The starting design was a 78-residue helical minibinder set against a largely helical face of the ATP-cone domain of the transcriptional repressor NrdR from Syntrophotalea carbinolica.

Target sequence: PLIIKKDARRQPFDRKKVIGGIQRACEKRPVSIATIEKIVDTLERQLQESGEREIESKIIGQAVMDALHDLDQVAYVRFASVYRQFKDINE

Starting binder: SLEEKVEKILKIFGPDAREFLRKKLKKLSKEQLEEFVKRFEKHFKKVEKEKGLSEEEIIKELIEFVENFLEEKGVKLQ

Predicted starting complex, target first:
Amino acid sequence: PLIIKKDARRQPFDRKKVIGGIQRACEKRPVSIATIEKIVDTLERQLQESGEREIESKIIGQAVMDALHDLDQVAYVRFASVYRQFKDINE
Amino acid sequence: SLEEKVEKILKIFGPDAREFLRKKLKKLSKEQLEEFVKRFEKHFKKVEKEKGLSEEEIIKELIEFVENFLEEKGVKLQ
């Protein structure tokens, strides 16, 4: 499905960007790349199964944060600090 | 006030991180929280003066400081 960015642009789901963001949050954490890829695989599958043609990017960000909160709370707070604040600052 | 300074610091971070950090910072004694504010402000000034850092990189440095401070004081991030 297409992802609706905060600025209303539409982009296809970019698996590599999402993995990269999670990897940066997991720097020096005991979280394997295989685990990160599983999180993103699950997210991708859920988006495809939803049947939605367009999905807001905030839904993707929240799903990532929920997964990280369960997995590694340090990675969670790193992701949450950067991802949402960076977009808020640009407004 | 100390509480106002802490809230100003938390506003640097996103809302979900803000609530998470507020809960952890509440575990500190008043003296530890005063130390946190002083050291955070000093570190923030240092990071702001570094060449070439984006806003995202600055926030990354600041959250790393908070992580290290909390662990130094025995507050678990789990």

The binder's second helix laid Ala17, Phe20 and Leu21 across a target patch that included Val77, Ala80 and Ser81, while its fourth helix contributed Ile59, Ile63 and salt bridges from Lys60 and Glu67. All structures were computer-generated, and effects on binding were predicted from them rather than measured. Each step modified the baseline, the best design up to that point.

Step 1 introduced Asp16→Glu/Glu55→Ala. Asp16, in the binder's second helix, had rested against target Met65, whereas Glu55, in the fourth, had no steady partner. The variant's predicted affinity for the target decreased sharply. It could not be placed reliably, so no contacts explained the loss or singled out either replacement.

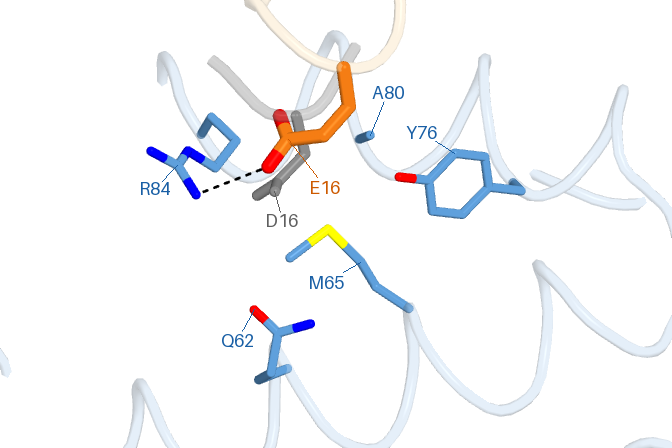
Asp16→Glu near target Met65, Tyr76 and Arg84, with the old side chain gray, the new one orange and target residues blue. In every panel, a dashed line is a polar contact in that particular model; the text follows the consensus of the predictions, so the two can differ.

Step 2 made Asp16→Asn/Ile63→Asn, where the aspartate had touched target Met65 and the isoleucine target Val77 and Ser81. The pair was expected to leave affinity about intact. Binder Asn16 stayed on target Met65, and Asn63 hydrogen-bonded to target Ser81, perhaps offsetting lost nonpolar packing. As with every tie, the baseline was retained.

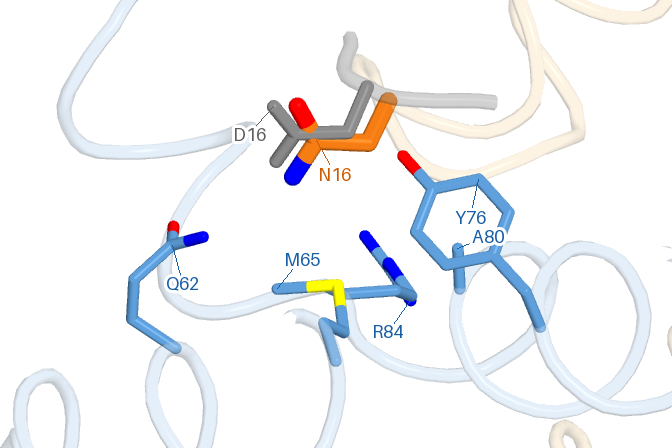
Asp16→Asn beside target Gln62, Met65 and Tyr76.

Step 3 combined Pro15→Tyr/Leu77→Phe. The proline, in the second helix, had grazed target Arg84, and the leucine, in the terminal loop, had lain against target Val74. In the model, the variant looked like neither a better nor a worse binder than the baseline. The phenylalanine reached target Gln73 as well as Val74, while the tyrosine found no steady partner.

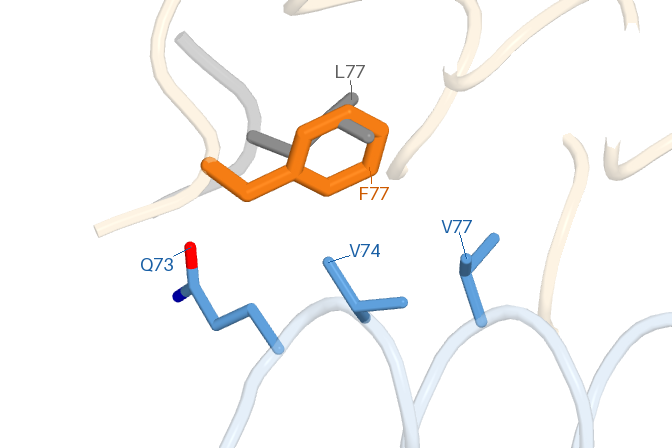
Leu77→Phe with target Gln73, Val74 and Val77.

Step 4 tested Ala17→Ile/Phe20→Tyr in the second helix. The alanine had faced target Ala80 and Ser81, and the phenylalanine target Gln73, Tyr76 and Val77. Introducing the pair greatly decreased predicted affinity, and no dependable binding arrangement emerged. A branched side chain or an added hydroxyl may have overfilled a close fit, but their effects were not separated.

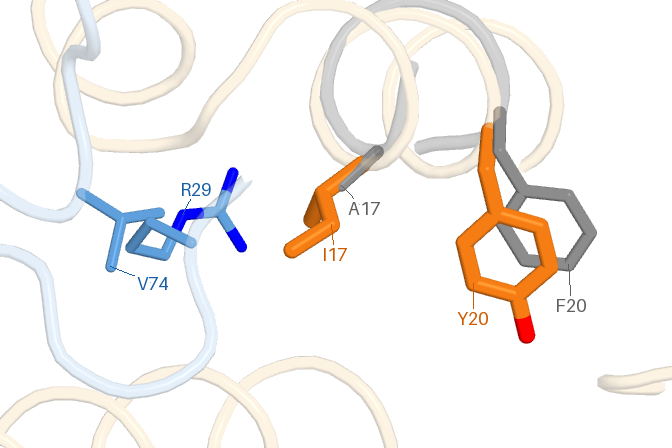
Ala17→Ile/Phe20→Tyr with target Arg29 and Val74, the earlier binder superimposed on the variant's pose.

Step 5 made Phe13→Ser/Glu67→Tyr, replacing a loop residue that contacted target Ser81 and a glutamate salt-bridged to target Arg78. The modelled bond with the target was far weaker than in the baseline. The binder's position became uncertain, leaving the cause unresolved, although loss of the loop's aromatic packing was one possibility.

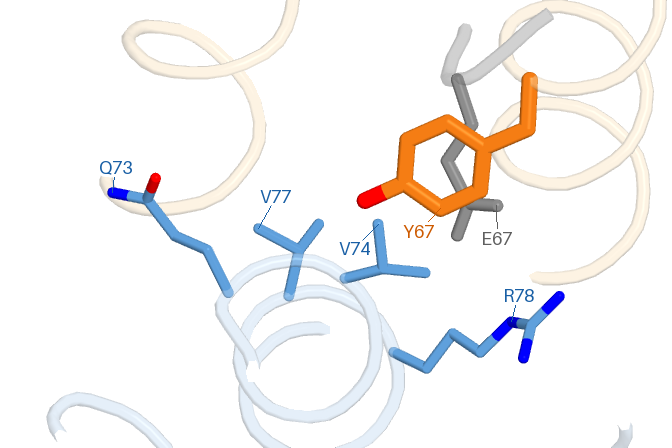
Glu67→Tyr near target Val74, Val77 and Arg78.

Step 6 paired Ile63→Leu/Leu77→Phe. The isoleucine had touched target Val77 and Ser81, and the leucine target Val74. The combination was expected to weaken binding. The binder shifted, bringing its Leu63 against target Val77 and Arg78 and its Phe77 against target Val74 and Val77. Its Phe13 and Asp16 lost their packing, which may have outweighed the new contacts.

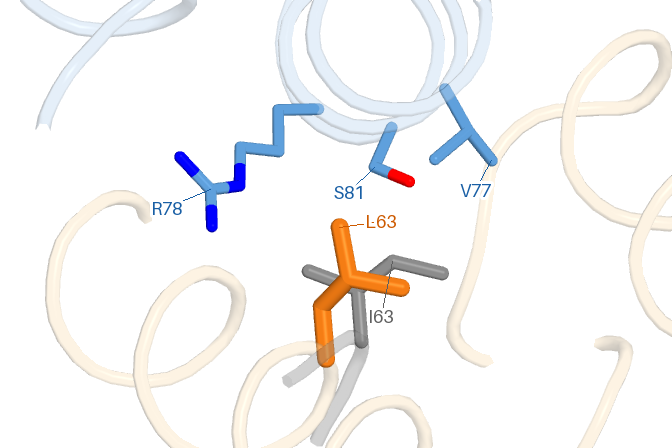
Ile63→Leu among target Val77, Arg78 and Ser81.

Step 7 introduced Lys60→Leu/Glu67→Ile into the fourth helix, where the old residues had formed salt bridges with target Glu27 and Arg78, respectively. The variant's computed affinity increased, and it became the baseline. The leucine settled on target Val82 and the isoleucine on target Val77, while binder Glu64 took over the bridge to target Arg78. Together, the replacements probably covered more nonpolar surface without leaving that arginine unpaired.

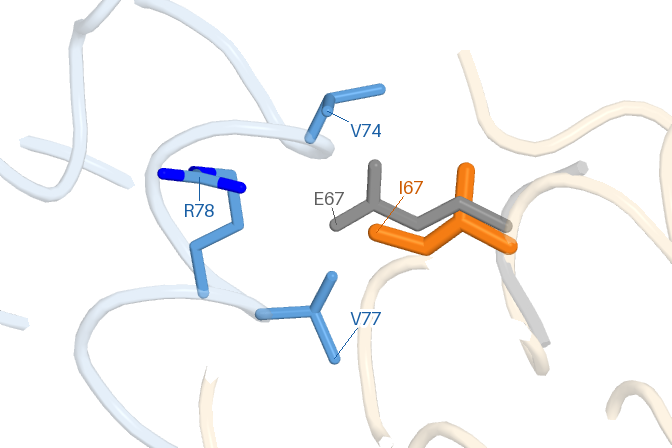
Glu67→Ile alongside target Val74, Val77 and Arg78.

Step 8 made Gly14→Ala in the loop preceding the second helix, where the glycine had shared a main-chain hydrogen bond with target Ser81. The replacement was expected to lower affinity. The alanine touched target Ser81 and Arg84, but binder Phe13 came away from that serine and other packing was lost. The loop probably benefited from glycine's small size or backbone freedom.

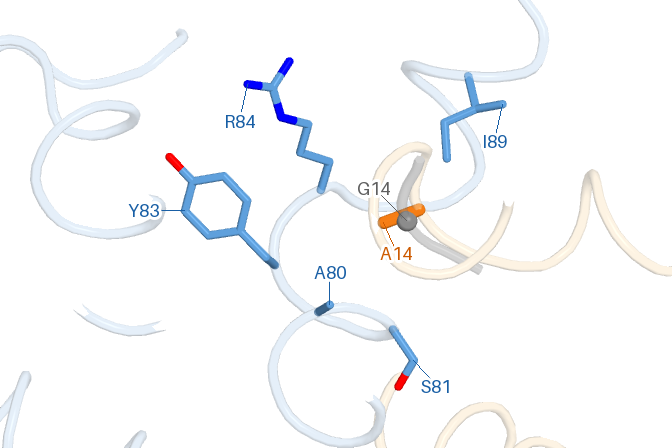
Gly14→Ala near target Ser81, Tyr83 and Arg84.

Step 9, Ala17→Gly, removed the methyl group that had sat against target Ala80 and Ser81. By prediction, the variant looked like a worse binder than the baseline. Glycine only brushed those residues and target Val77, suggesting an underfilled space, and it may also have destabilized the helix.

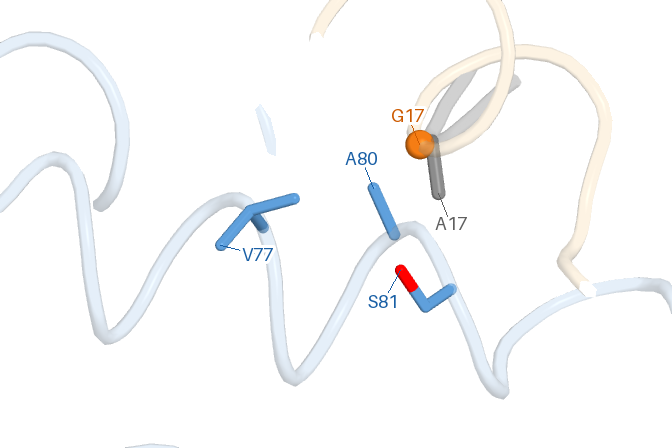
Ala17→Gly opposite target Val77, Ala80 and Ser81.

Step 10 applied Leu77→Phe alone, at the loop position contacting target Val74. Introducing it increased predicted affinity, and it was carried forward. The ring spanned target Gln73 and Val74, and binder Lys24 gained a hydrogen bond to that glutamine. Broader coverage plausibly helped; in steps 3 and 6, the accompanying replacements or the earlier background may have masked the benefit.

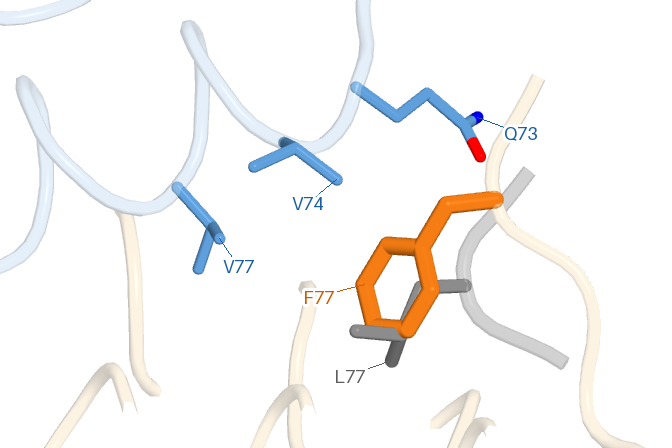
Leu77→Phe beside target Gln73, Val74 and Val77.

Step 11 tested Glu55→Leu/Gln78→His. The glutamate by now leaned on target Phe86, and the binder's terminal glutamine held target Gln73 through packing and backbone hydrogen bonds. The computed bond with the target was about as strong as in the baseline. Leucine hardly reached target Phe86, while histidine preserved the terminal contacts, presumably because they relied largely on the main chain.

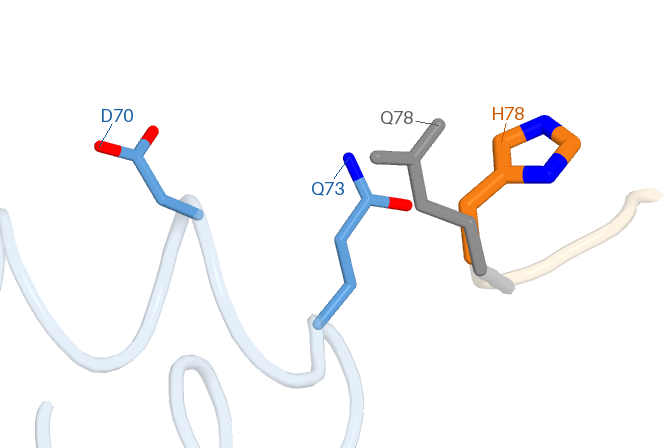
Gln78→His with target Asp70 and Gln73.

Step 12 made Glu56→Asp/Ile59→Gln in the fourth helix. The glutamate had touched target Val82 and bridged to target Lys87, and the isoleucine had covered target Ser81, Val82 and Phe86. The pair was expected to weaken binding. Aspartate kept the valine contact and the bridge, but glutamine met target Arg84 instead, and binder Gly14 lost its bond to target Ser81. Lost hydrophobic packing at position 59 was a likely cause, though not an isolated one.

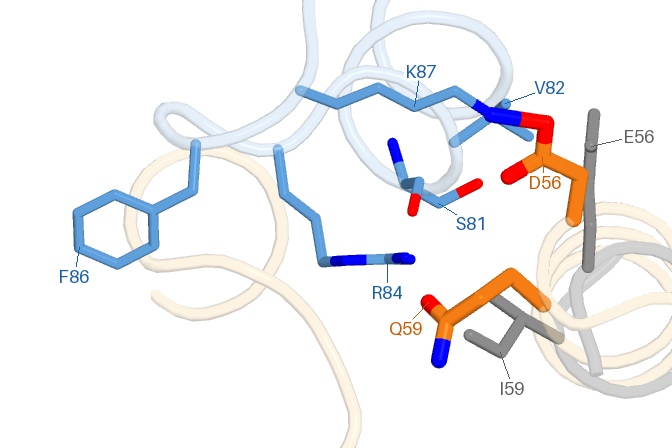
Glu56→Asp/Ile59→Gln among target Val82, Arg84, Phe86 and Lys87.

Step 13 combined Ile63→Thr/Gln78→Asn, the first at a contact with target Val77 and Ser81, the second at the attachment to target Gln73. The variant's predicted affinity was roughly maintained. Threonine kept both partners and hydrogen-bonded to the serine, while asparagine remained bonded to target Gln73. As in step 2, the serine appeared to accommodate a small polar neighbour.

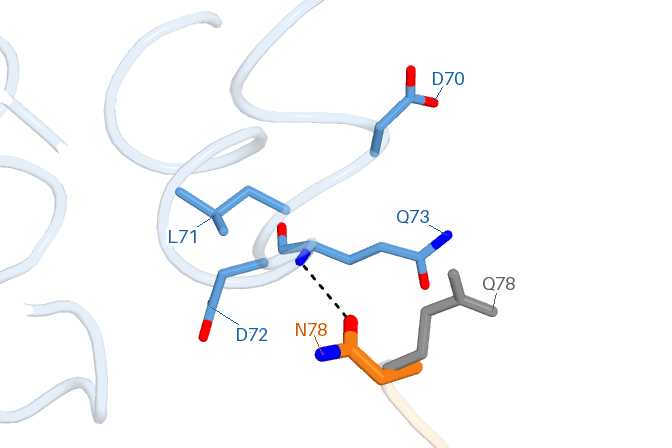
Gln78→Asn near target Leu71, Asp72 and Gln73.

Step 14 introduced Glu56→Lys/Leu60→Tyr. Both old residues had contacted target Val82, and the glutamate had also paired with target Lys87. The replacements were expected to raise affinity slightly, and both entered the baseline. Each new side chain kept the valine contact, with lysine adding target Phe86 and tyrosine target Arg24. The wider packing may have just outweighed the lost salt bridge.

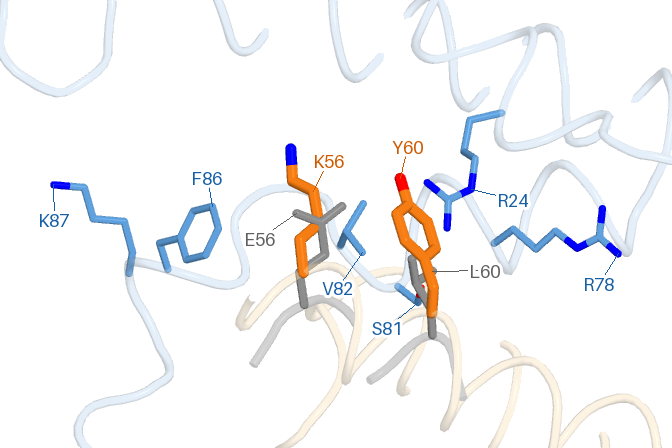
Glu56→Lys/Leu60→Tyr with target Arg24, Val82, Phe86 and Lys87.

Step 15, Gln78→Ser, shortened the terminal residue that had hydrogen-bonded to target Gln73. The modelled variant looked like neither a better nor a worse binder than the baseline. Serine still touched that glutamine but lost the hydrogen bonds. New backbone bonds from binder residues 11 to 13 to target Arg84 may have compensated.

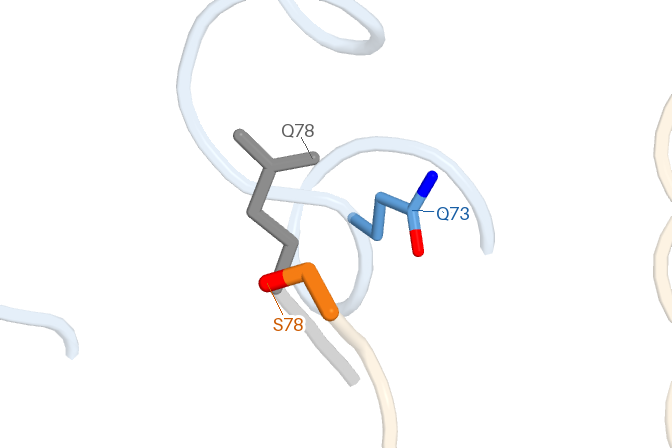
Gln78→Ser next to target Gln73.

Step 16 made Glu55→Ala alone, where the glutamate had lain on target Phe86. Introducing it left predicted affinity essentially unchanged. Alanine retained the contact, so the charge seemed dispensable. This cast suspicion on Asp16→Glu in step 1, although the backgrounds differed.

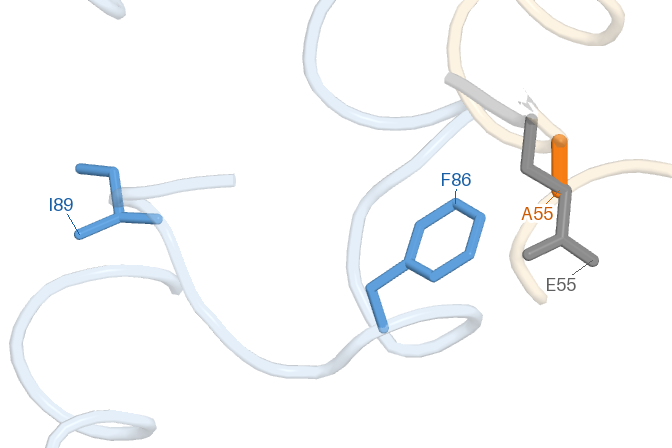
Glu55→Ala near target Phe86 and Ile89.

Step 17 tested Asp16→Asn/Phe77→Met. The aspartate had contacted target Met65, and the ring target Gln73 and Val74. The predicted bond with the target was about as strong as in the baseline. Asparagine kept its partner, whereas methionine only skimmed the ring's former site. Gains elsewhere, including a bridge from binder Lys11 to target Asp88, possibly made up the difference.

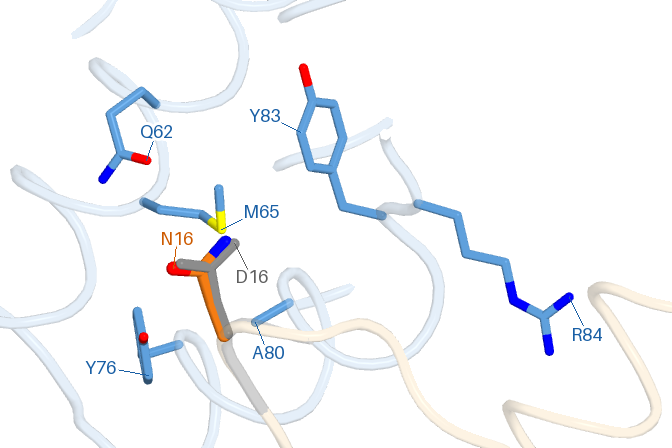
Asp16→Asn with target Met65, Tyr83 and Arg84.

Step 18 paired Asp16→Asn/Ile63→Leu, the aspartate having touched target Met65 and the isoleucine target Val77 and Ser81. The combination was expected to leave binding much as it was. Those contacts persisted, and leucine also reached target Arg78. The loss in step 6 therefore probably reflected its context rather than a general intolerance of leucine here.

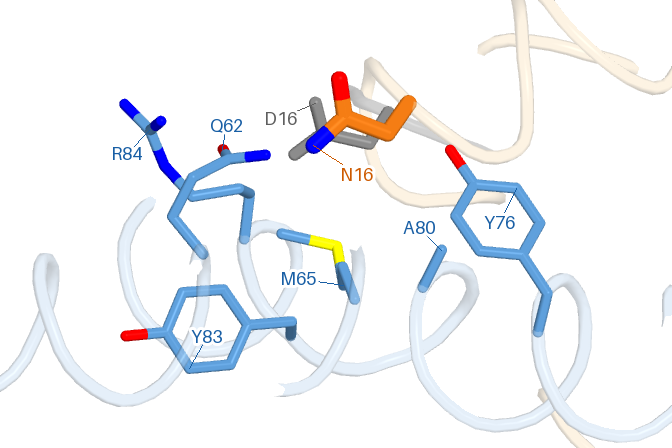
Asp16→Asn amid target Met65, Tyr76 and Ala80.

The best design overall came from step 14 and carried Glu56→Lys/Lys60→Tyr/Glu67→Ile/Leu77→Phe. It was predicted to bind far better than the starting design, with a confidently modelled interface.

Final binder: SLEEKVEKILKIFGPDAREFLRKKLKKLSKEQLEEFVKRFEKHFKKVEKEKGLSEKEIIYELIEFVINFLEEKGVKFQ

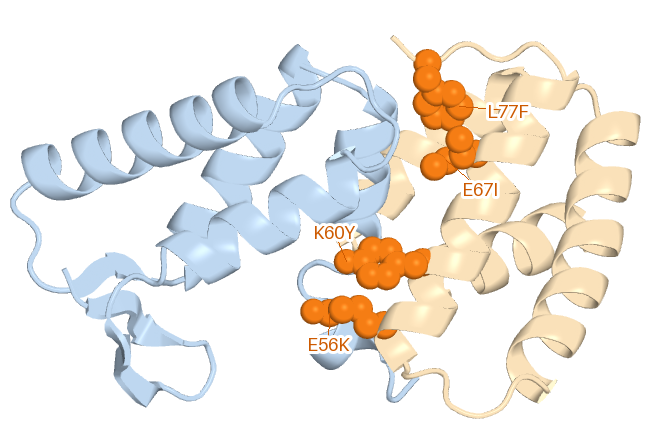
The whole final complex, with the target pale blue, the binder pale orange and side chains that differ from the start as orange spheres.

Overall, the predictions favored nonpolar coverage of target Val74, Val77, Val82 and Phe86. In the binder, this meant aliphatic side chains at 59 and 67, leucine or tyrosine at 60, and aromatic rings at 13, 20 and 77, although several of these were changed only in pairs. Polar support came from binder Glu64 pairing with target Arg78, and from backbone hydrogen bonds to target Gln73, Ser81 and Gln85. The close approach to target Ala80 and Ser81 favored glycine at binder position 14 and alanine at 17.

Binder positions 55 and 78 were permissive, 16 accepted asparagine, and 63 took either an aliphatic residue or a small polar one able to bond with target Ser81. The predictions argued against enlarging binder Gly14 or trimming Ala17. Less certainly, because the evidence came from paired replacements, they also disfavored glutamate at 16, extra bulk at 17 or 20, and polar side chains at 13 or 59.